Designing a helical binder for a bacterial nucleotidyltransferase domain

How can a small protein cover exposed hydrophobic side chains while also satisfying the charges and backbone groups around them? That is the problem at this site on a bacterial nucleotidyltransferase domain-containing protein, where leucines and aromatic rings lie among aspartates and arginines. All structures and binding outcomes here are computed predictions, and none is an experimental measurement.

Target sequence: MRIGLGEKRRRELETELARSLEAIVALGAEKVILFGSLATGNVGKASDIDLIIVKETDKRFLDRADEFYLALDPTKAMDILVYTPQEFEAMQATSSFVRRAVREGRVLYEARPKG

Starting binder, 94 residues: QKNKFEEKNERKKEVKDELKKELGKEKLKEIEDLFKKLEKNDDMFFKFYKKVFREKMEYYRKKKKEGEKKAVKEFKKKLEELIKEIQKELDALQ

Predicted starting complex, target first:
């Protein structure tokens, strides 16, 4: 009997996340935050990789994640939200979703300030 | 070099392609506006964000396997259904 059926799922998700992080950074992400069950350690069989990516972009909100998902291969169990740096900063004051994701999440990558 | 007949046909295709993109963009814009109303309810926002995201990924899969015309039609239908569902949940919060 395998202990922690979620442990196998967690390893699968972390393996895919590690590979995916390089591509995400190469596409110009300034910050990558893991949130949700993988970040909190409550991984079940149906758990996904949940990411907030902070990146400067002129794209409409619902169009931003496409480049990341298509580059990573859409068959991966991954949810991606993209905010601009200005939106992300403002939404920490105005969005309970963003506050919870930041509070419970893990920063996986953060680019150095340019200046 | 291209002649005027070929240039006119390319413009017609570009306009037709832009109209298809615009129709899909209108539904996504509608959903974005609804999401602003949901932003203070983190579980409901993320629930519907994931549904929209999954429908976009299904659109790309169907476009590749079944062609853009069928993929766009089904995508618009799914987005219209989601818009109604989101609005119903927003009304229930009032």

Initially, the binder's second helix meets target Arg60, Phe61 and Leu62, while its third stretches from target Phe97 across a strand to Asp66 and Tyr69. Each mutant is compared with the parent sequence, the highest-ranking design up to that point. Substitutions are always in the binder.

What happens on changing Phe53 to Gln? The mutant ranks about the same. The ring in the third helix lay against target Ala65, Tyr69, Asp79 and Ile80, and glutamine keeps only Tyr69. New contacts from the binder's first helix to target Asp66, Glu67 and Leu70 may compensate. The parent sequence stays.

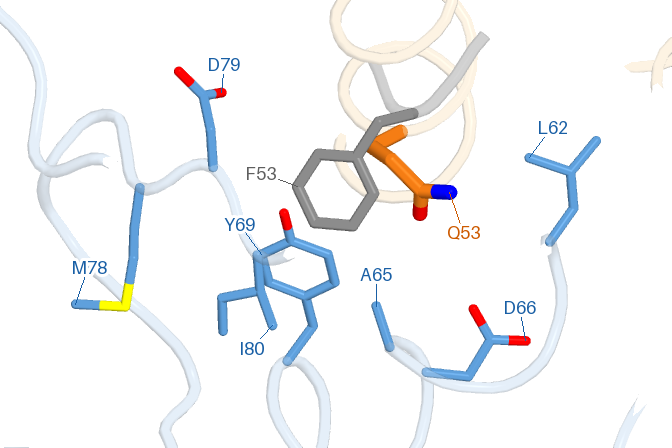
Phe53 to Gln near target Ala65, Tyr69 and Ile80, with the old side chain gray, the new one orange and target residues blue. Here and below, any dashes link polar atoms that lie close in one sampled model; only those that persist from model to model count as bonds in the text.

How does Glu32 to Arg fare together with Tyr60 to Arg? It ranks far worse and is dropped. Glu32, in the second helix, hydrogen-bonded to the backbone of target Phe61 and Leu62. Arginine loses those bonds and brings a positive charge near target Arg60, a plausible penalty. At binder position 60, a hydrogen bond to target Asp66 becomes a salt bridge, but either substitution could be responsible.

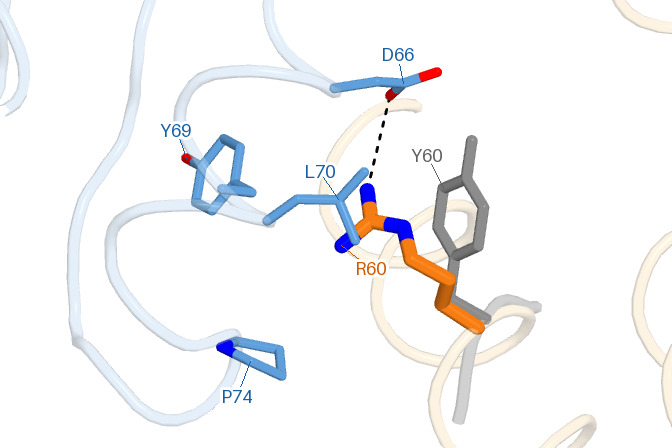
Tyr60 to Arg beside target Asp66, Tyr69 and Leu70.

What about Leu28 to Ala with Glu32 to Lys? This pair also ranks far worse and is discarded. Both original residues touched target Leu62, neither replacement holds on to the target, and the binder moves. Alanine offers less hydrophobic surface, and lysine cannot accept hydrogen bonds as glutamate does, though their effects cannot be separated here.

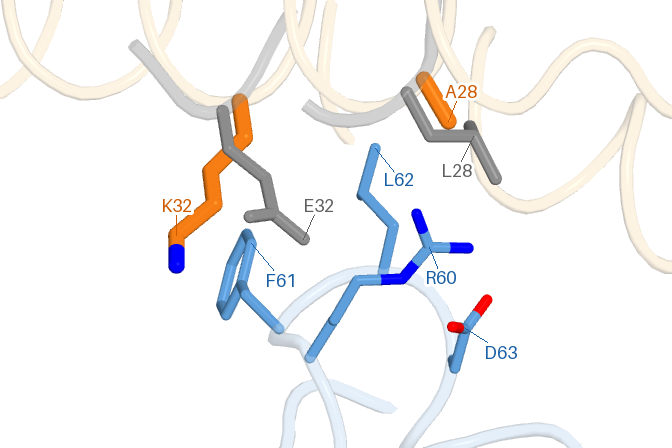
Leu28 to Ala and Glu32 to Lys near target Arg60, Phe61 and Leu62.

What follows from Tyr49 to Ile? The ranking is worse, so tyrosine stays. From the middle of the third helix, it touched target Phe61, Leu62, Ile80 and Leu81 and hydrogen-bonded to the Ile80 backbone. Isoleucine reaches only Leu62, and the binder repositions. Hydrophobicity alone seems insufficient without the ring's reach and its polar tip.

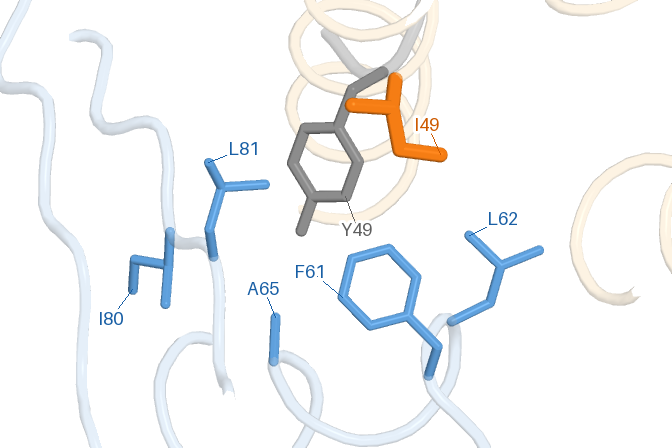
Tyr49 to Ile among target Phe61, Leu62, Ile80 and Leu81.

How does the design respond to Lys29 to Trp? It ranks worse, and lysine is retained. Lys29 rested against target Arg60, whereas tryptophan finds no lasting partner. Second-helix contacts fall away as the first helix approaches target Ala93 and Thr94. Binder Glu7 ends up near the like-charged target Glu87, but the contacts give no clear cause for the decline.

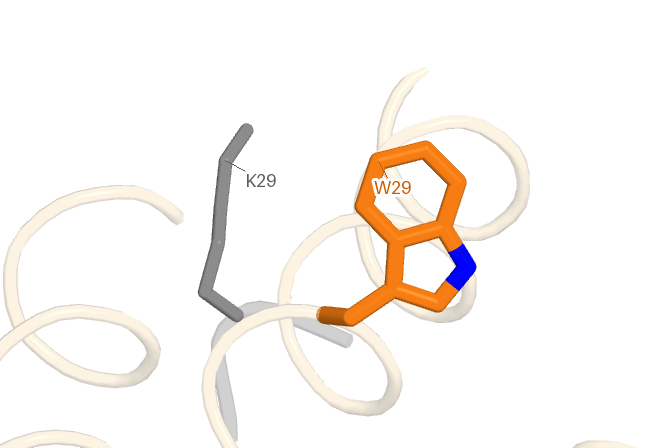
Lys29 to Trp, with the old binder overlaid on the new pose and no target residue close enough to draw.

What results from Lys29 to Ile plus Lys50 to Asp? The mutant ranks far worse and is set aside. The lysines lay against target Arg60 and Asp79, respectively, and without them no reliable binding arrangement is predicted. An aspartate facing target Asp79 could be repelled, although the change at position 29 may contribute too.

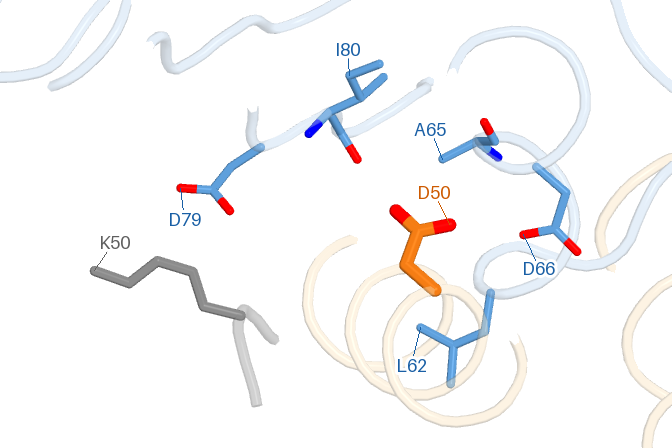
Lys50 to Asp overlaid on the earlier pose, near target Asp79 and Ile80.

Where does Glu39 to Asp with Phe46 to Arg leave the design? Its rank is essentially unchanged, and neither substitution is adopted. Glu39 only grazed target Met91 and Ser96, so shortening it gives up little. Arginine at 46 keeps the ring's contacts with target Phe35 and Phe97, loses Leu81 and forms a salt bridge with target Asp50. Charge pairing may offset the lost hydrophobic contact.

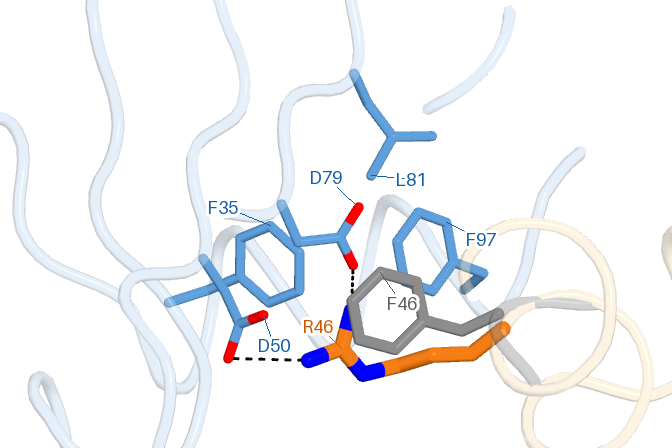
Phe46 to Arg among target Phe35, Asp50, Leu81 and Phe97.

What is the effect of Phe53 to Tyr? This mutant ranks better and becomes the parent sequence. The ring still touches target Ala65 and Tyr69, but trades Asp79 and Ile80 for Leu62 and Asp66. Tyrosine also hydrogen-bonds to Asp66 and to the backbone of Leu62 and Ala65. Its hydroxyl probably helps by satisfying polar groups beside a hydrophobic surface, even though binder Arg54 loses its salt bridge to target Asp79.

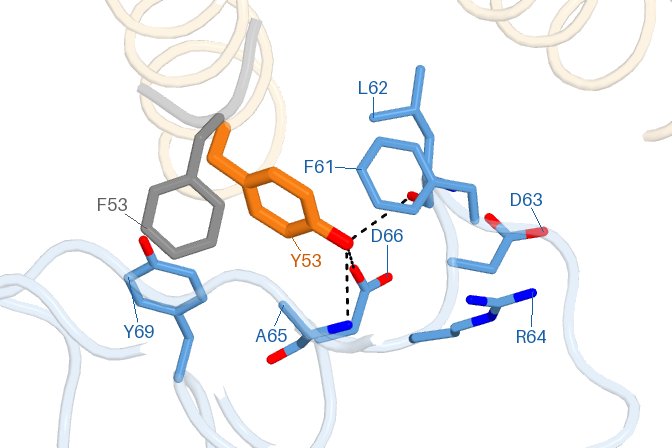
Phe53 to Tyr beside target Leu62, Ala65, Asp66 and Tyr69.

How does Phe35 to Arg combined with Tyr53 to Met compare? It ranks far worse, leaving the parent sequence in place. Methionine touches target Leu62 and Tyr69 but makes none of tyrosine's hydrogen bonds. In the binder's second helix, Phe35 covered target Leu62, while arginine meets Phe61 instead. Both losses could matter.

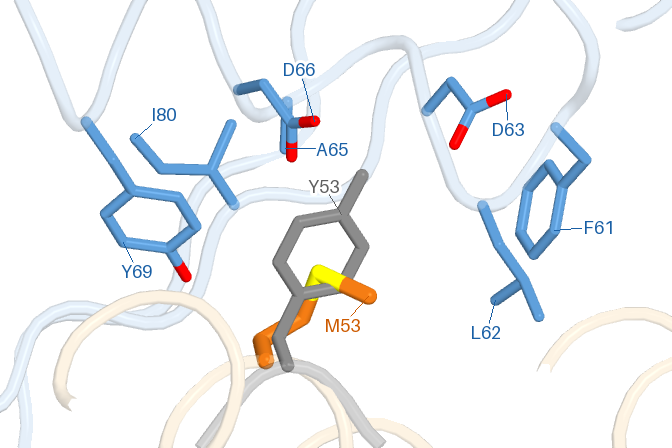
Tyr53 to Met near target Leu62, Ala65, Asp66 and Tyr69.

What does Lys56 to Tyr do? The mutant ranks far worse and is rejected. Lys56, in the third helix, formed salt bridges with target Asp63 and Asp66 and a hydrogen bond to the Leu62 backbone. With tyrosine, the prediction settles on no dependable complex. A neutral ring is probably a poor replacement for a flexible, positive side chain between acidic groups.

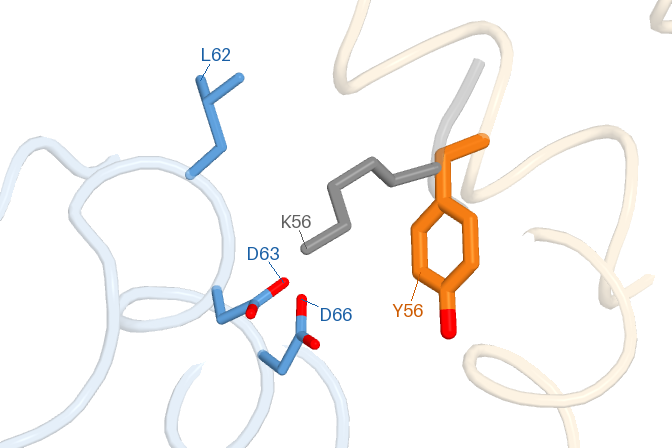
Lys56 to Tyr with target Leu62, Asp63 and Asp66.

How does Lys12 to Leu perform alongside Tyr53 to Met? It ranks worse and is not kept. Position 12, in the first helix, has no persistent target contact with either residue. Met53 touches only target Leu62, and the binder reorients. The missing tyrosine hydrogen bonds are the likelier explanation, although methionine is not tested alone.

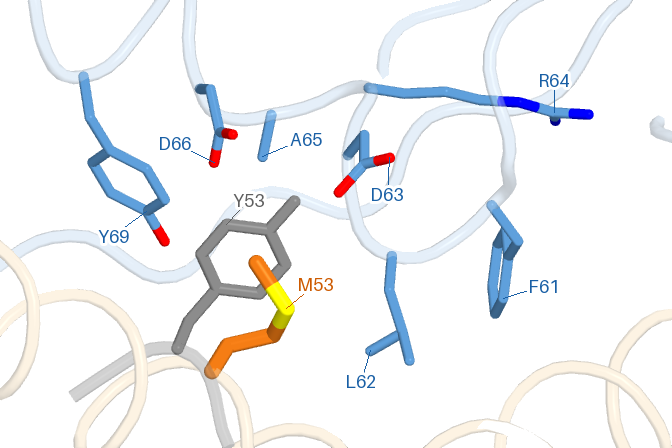
Tyr53 to Met near target Phe61, Leu62, Asp66 and Tyr69.

What comes of Arg11 to Ile? The rank stays about level, and arginine remains. Arg11 had no regular partner, while isoleucine meets target Phe61 and Tyr83 as the binder shifts. The first helix gains contacts and the second gives some up, an exchange that apparently brings no net benefit.

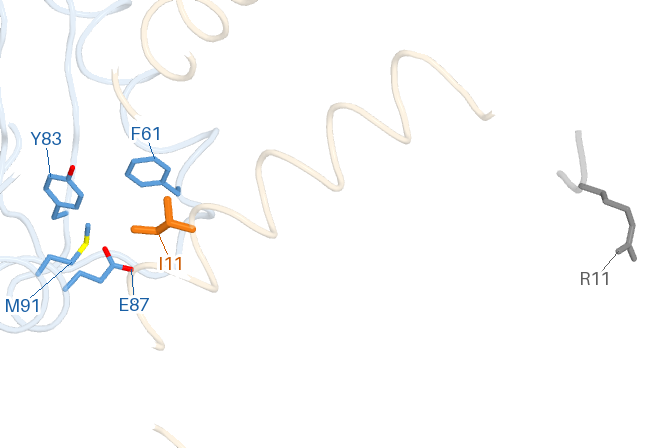
Arg11 to Ile near target Phe61 and Tyr83, with the old binder overlaid on the new pose.

And Asn41 to His? The two designs rank alike, so the parent sequence stands. This loop asparagine only brushed target Ser96, and histidine makes no sustained contact. A position so peripheral probably contributes little with either side chain.

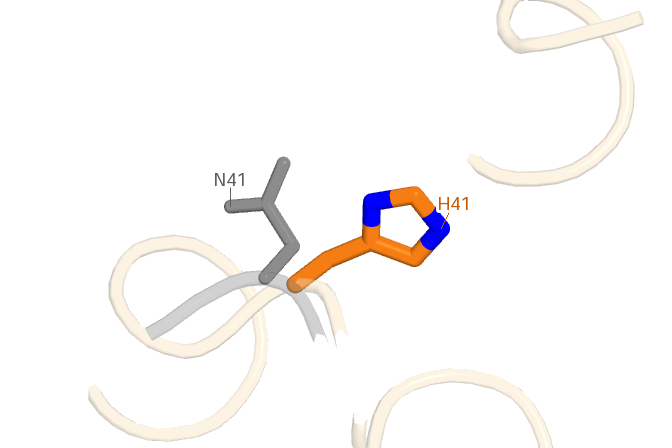
Asn41 to His, with no target residue close enough to draw.

What happens with Tyr53 to Asn? The result ranks worse, and tyrosine is kept. Asparagine hydrogen-bonds to target Tyr69 and the Ile80 backbone, but abandons Leu62, Ala65 and Asp66. Binder Lys56 also loses its salt bridge to target Asp63. Since glutamine merely matched phenylalanine, the advantage seems to lie in combining a ring with a well-placed hydroxyl.

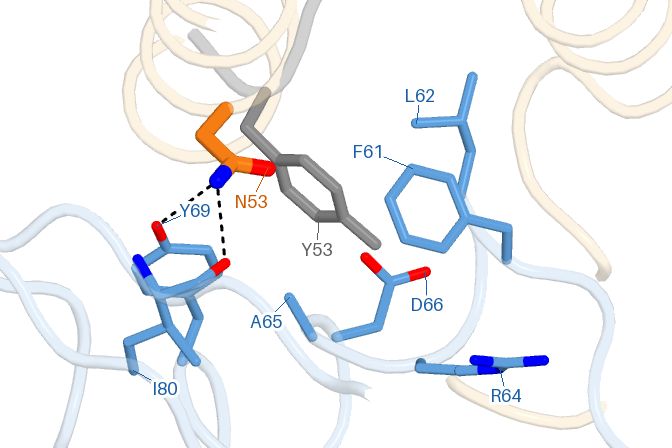
Tyr53 to Asn among target Leu62, Asp66, Tyr69 and Ile80.

How do Lys50 to Asn and Arg54 to Tyr fare as a pair? They rank far worse and are left behind. Lys50 touched target Asp79, Arg54 had no stable contact in the parent sequence, and the mutant yields no trustworthy placement. Removing positive charges near target Asp48 and Asp79 may be the cause, though neither substitution can be singled out.

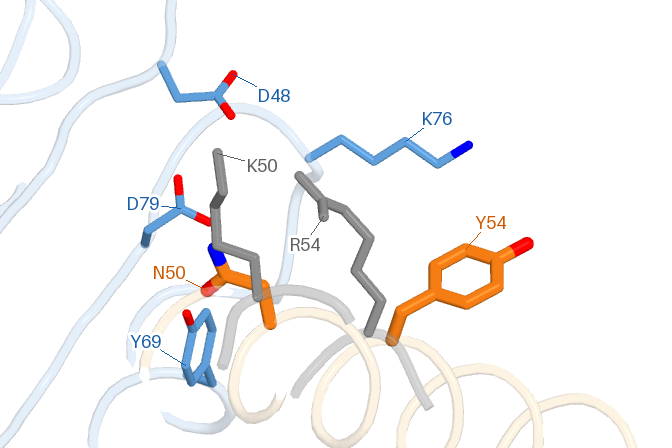
Lys50 to Asn and Arg54 to Tyr overlaid on the earlier pose, near target Asp48 and Asp79.

What about Phe35 to Tyr with Lys56 to Phe? This mutant ranks far worse, and the parent sequence is unchanged. Binder Tyr35 preserves the contact with target Leu62, but Phe56 loses the lysine's bonds to target Leu62, Asp63 and Asp66, and the binder is displaced. Given the result for tyrosine alone at 56, losing the lysine is the likely cause.

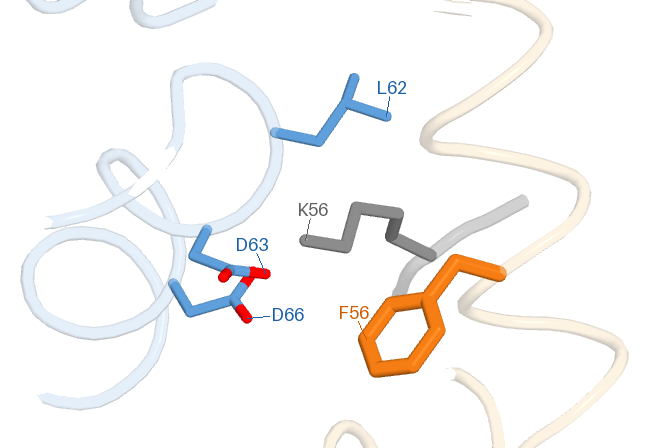
Lys56 to Phe with target Leu62, Asp63 and Asp66.

What is the outcome of Asp33 to Lys? There is no appreciable change in rank, and aspartate stays. Neither residue at this second-helix position engages the target. The binder nevertheless moves, bringing its Arg11 to target Phe61, Tyr83 and Glu87 at the expense of second-helix contacts. The substitution's own contacts do not explain that movement.

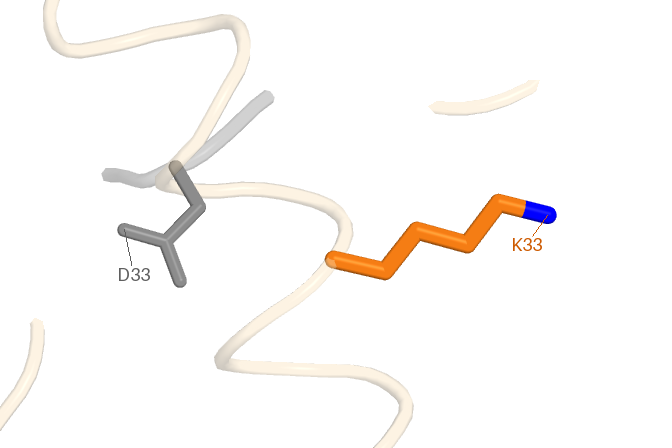
Asp33 to Lys, with the old binder overlaid on the new pose and no target residue close enough to draw.

How does Glu18 to Asp fare with Phe46 to Tyr? The mutant ranks better and becomes the parent sequence. Glu18 had no consistent partner, but Asp18 forms a salt bridge with target Arg60 as the binder shifts toward using its first helix. Tyr46 keeps target Leu81 and Phe97 while releasing Phe35, Asp50 and Asp79. The new charge pair may help, but neither substitution is isolated, and similar shifts in other mutants brought no gain.

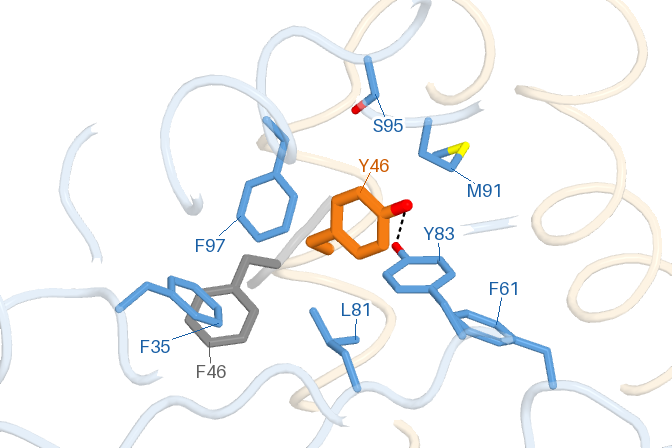
Phe46 to Tyr among target Phe35, Leu81 and Phe97.

This design is the best overall. It carries Glu18 to Asp, Phe46 to Tyr and Phe53 to Tyr, ranks far better than the start and has a confidently predicted interface.

Final sequence: QKNKFEEKNERKKEVKDDLKKELGKEKLKEIEDLFKKLEKNDDMFYKFYKKVYREKMEYYRKKKKEGEKKAVKEFKKKLEELIKEIQKELDALQ

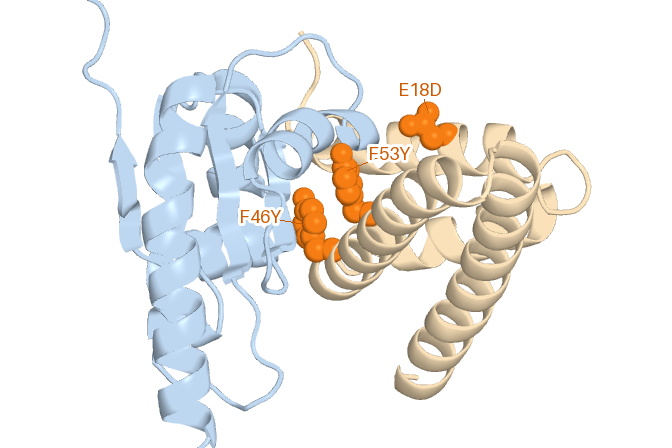
The whole final complex, with the target pale blue, the binder pale orange and side chains that differ from the start as orange spheres.

What, then, does this target want? The predictions favor a third helix that offers rings able to form hydrogen bonds. Binder Tyr49 covers target Phe61, Leu62 and Leu81, while Tyr53 lies against Leu62, Ala65 and Tyr69 and bonds to Asp66 and the nearby backbone. Position 46 meets target Leu81 and Phe97 and appears more tolerant.

They also favor complementary charges around those rings. Most clearly, binder Lys56 pairs with target Asp63 and Asp66. Binder Lys50 and Arg54 face target Asp50, Asp48 and Asp79, while binder Asp18 and Asp43 pair with target Arg60 and Arg100, respectively.

The predictions argue against aromatic residues at binder position 56, isoleucine at 49, tryptophan at 29 and giving up tyrosine at 53. On the less certain evidence of paired substitutions, it also seems best to avoid a positive charge at 32 and to keep positive charge facing the target's aspartates at 50 and 54.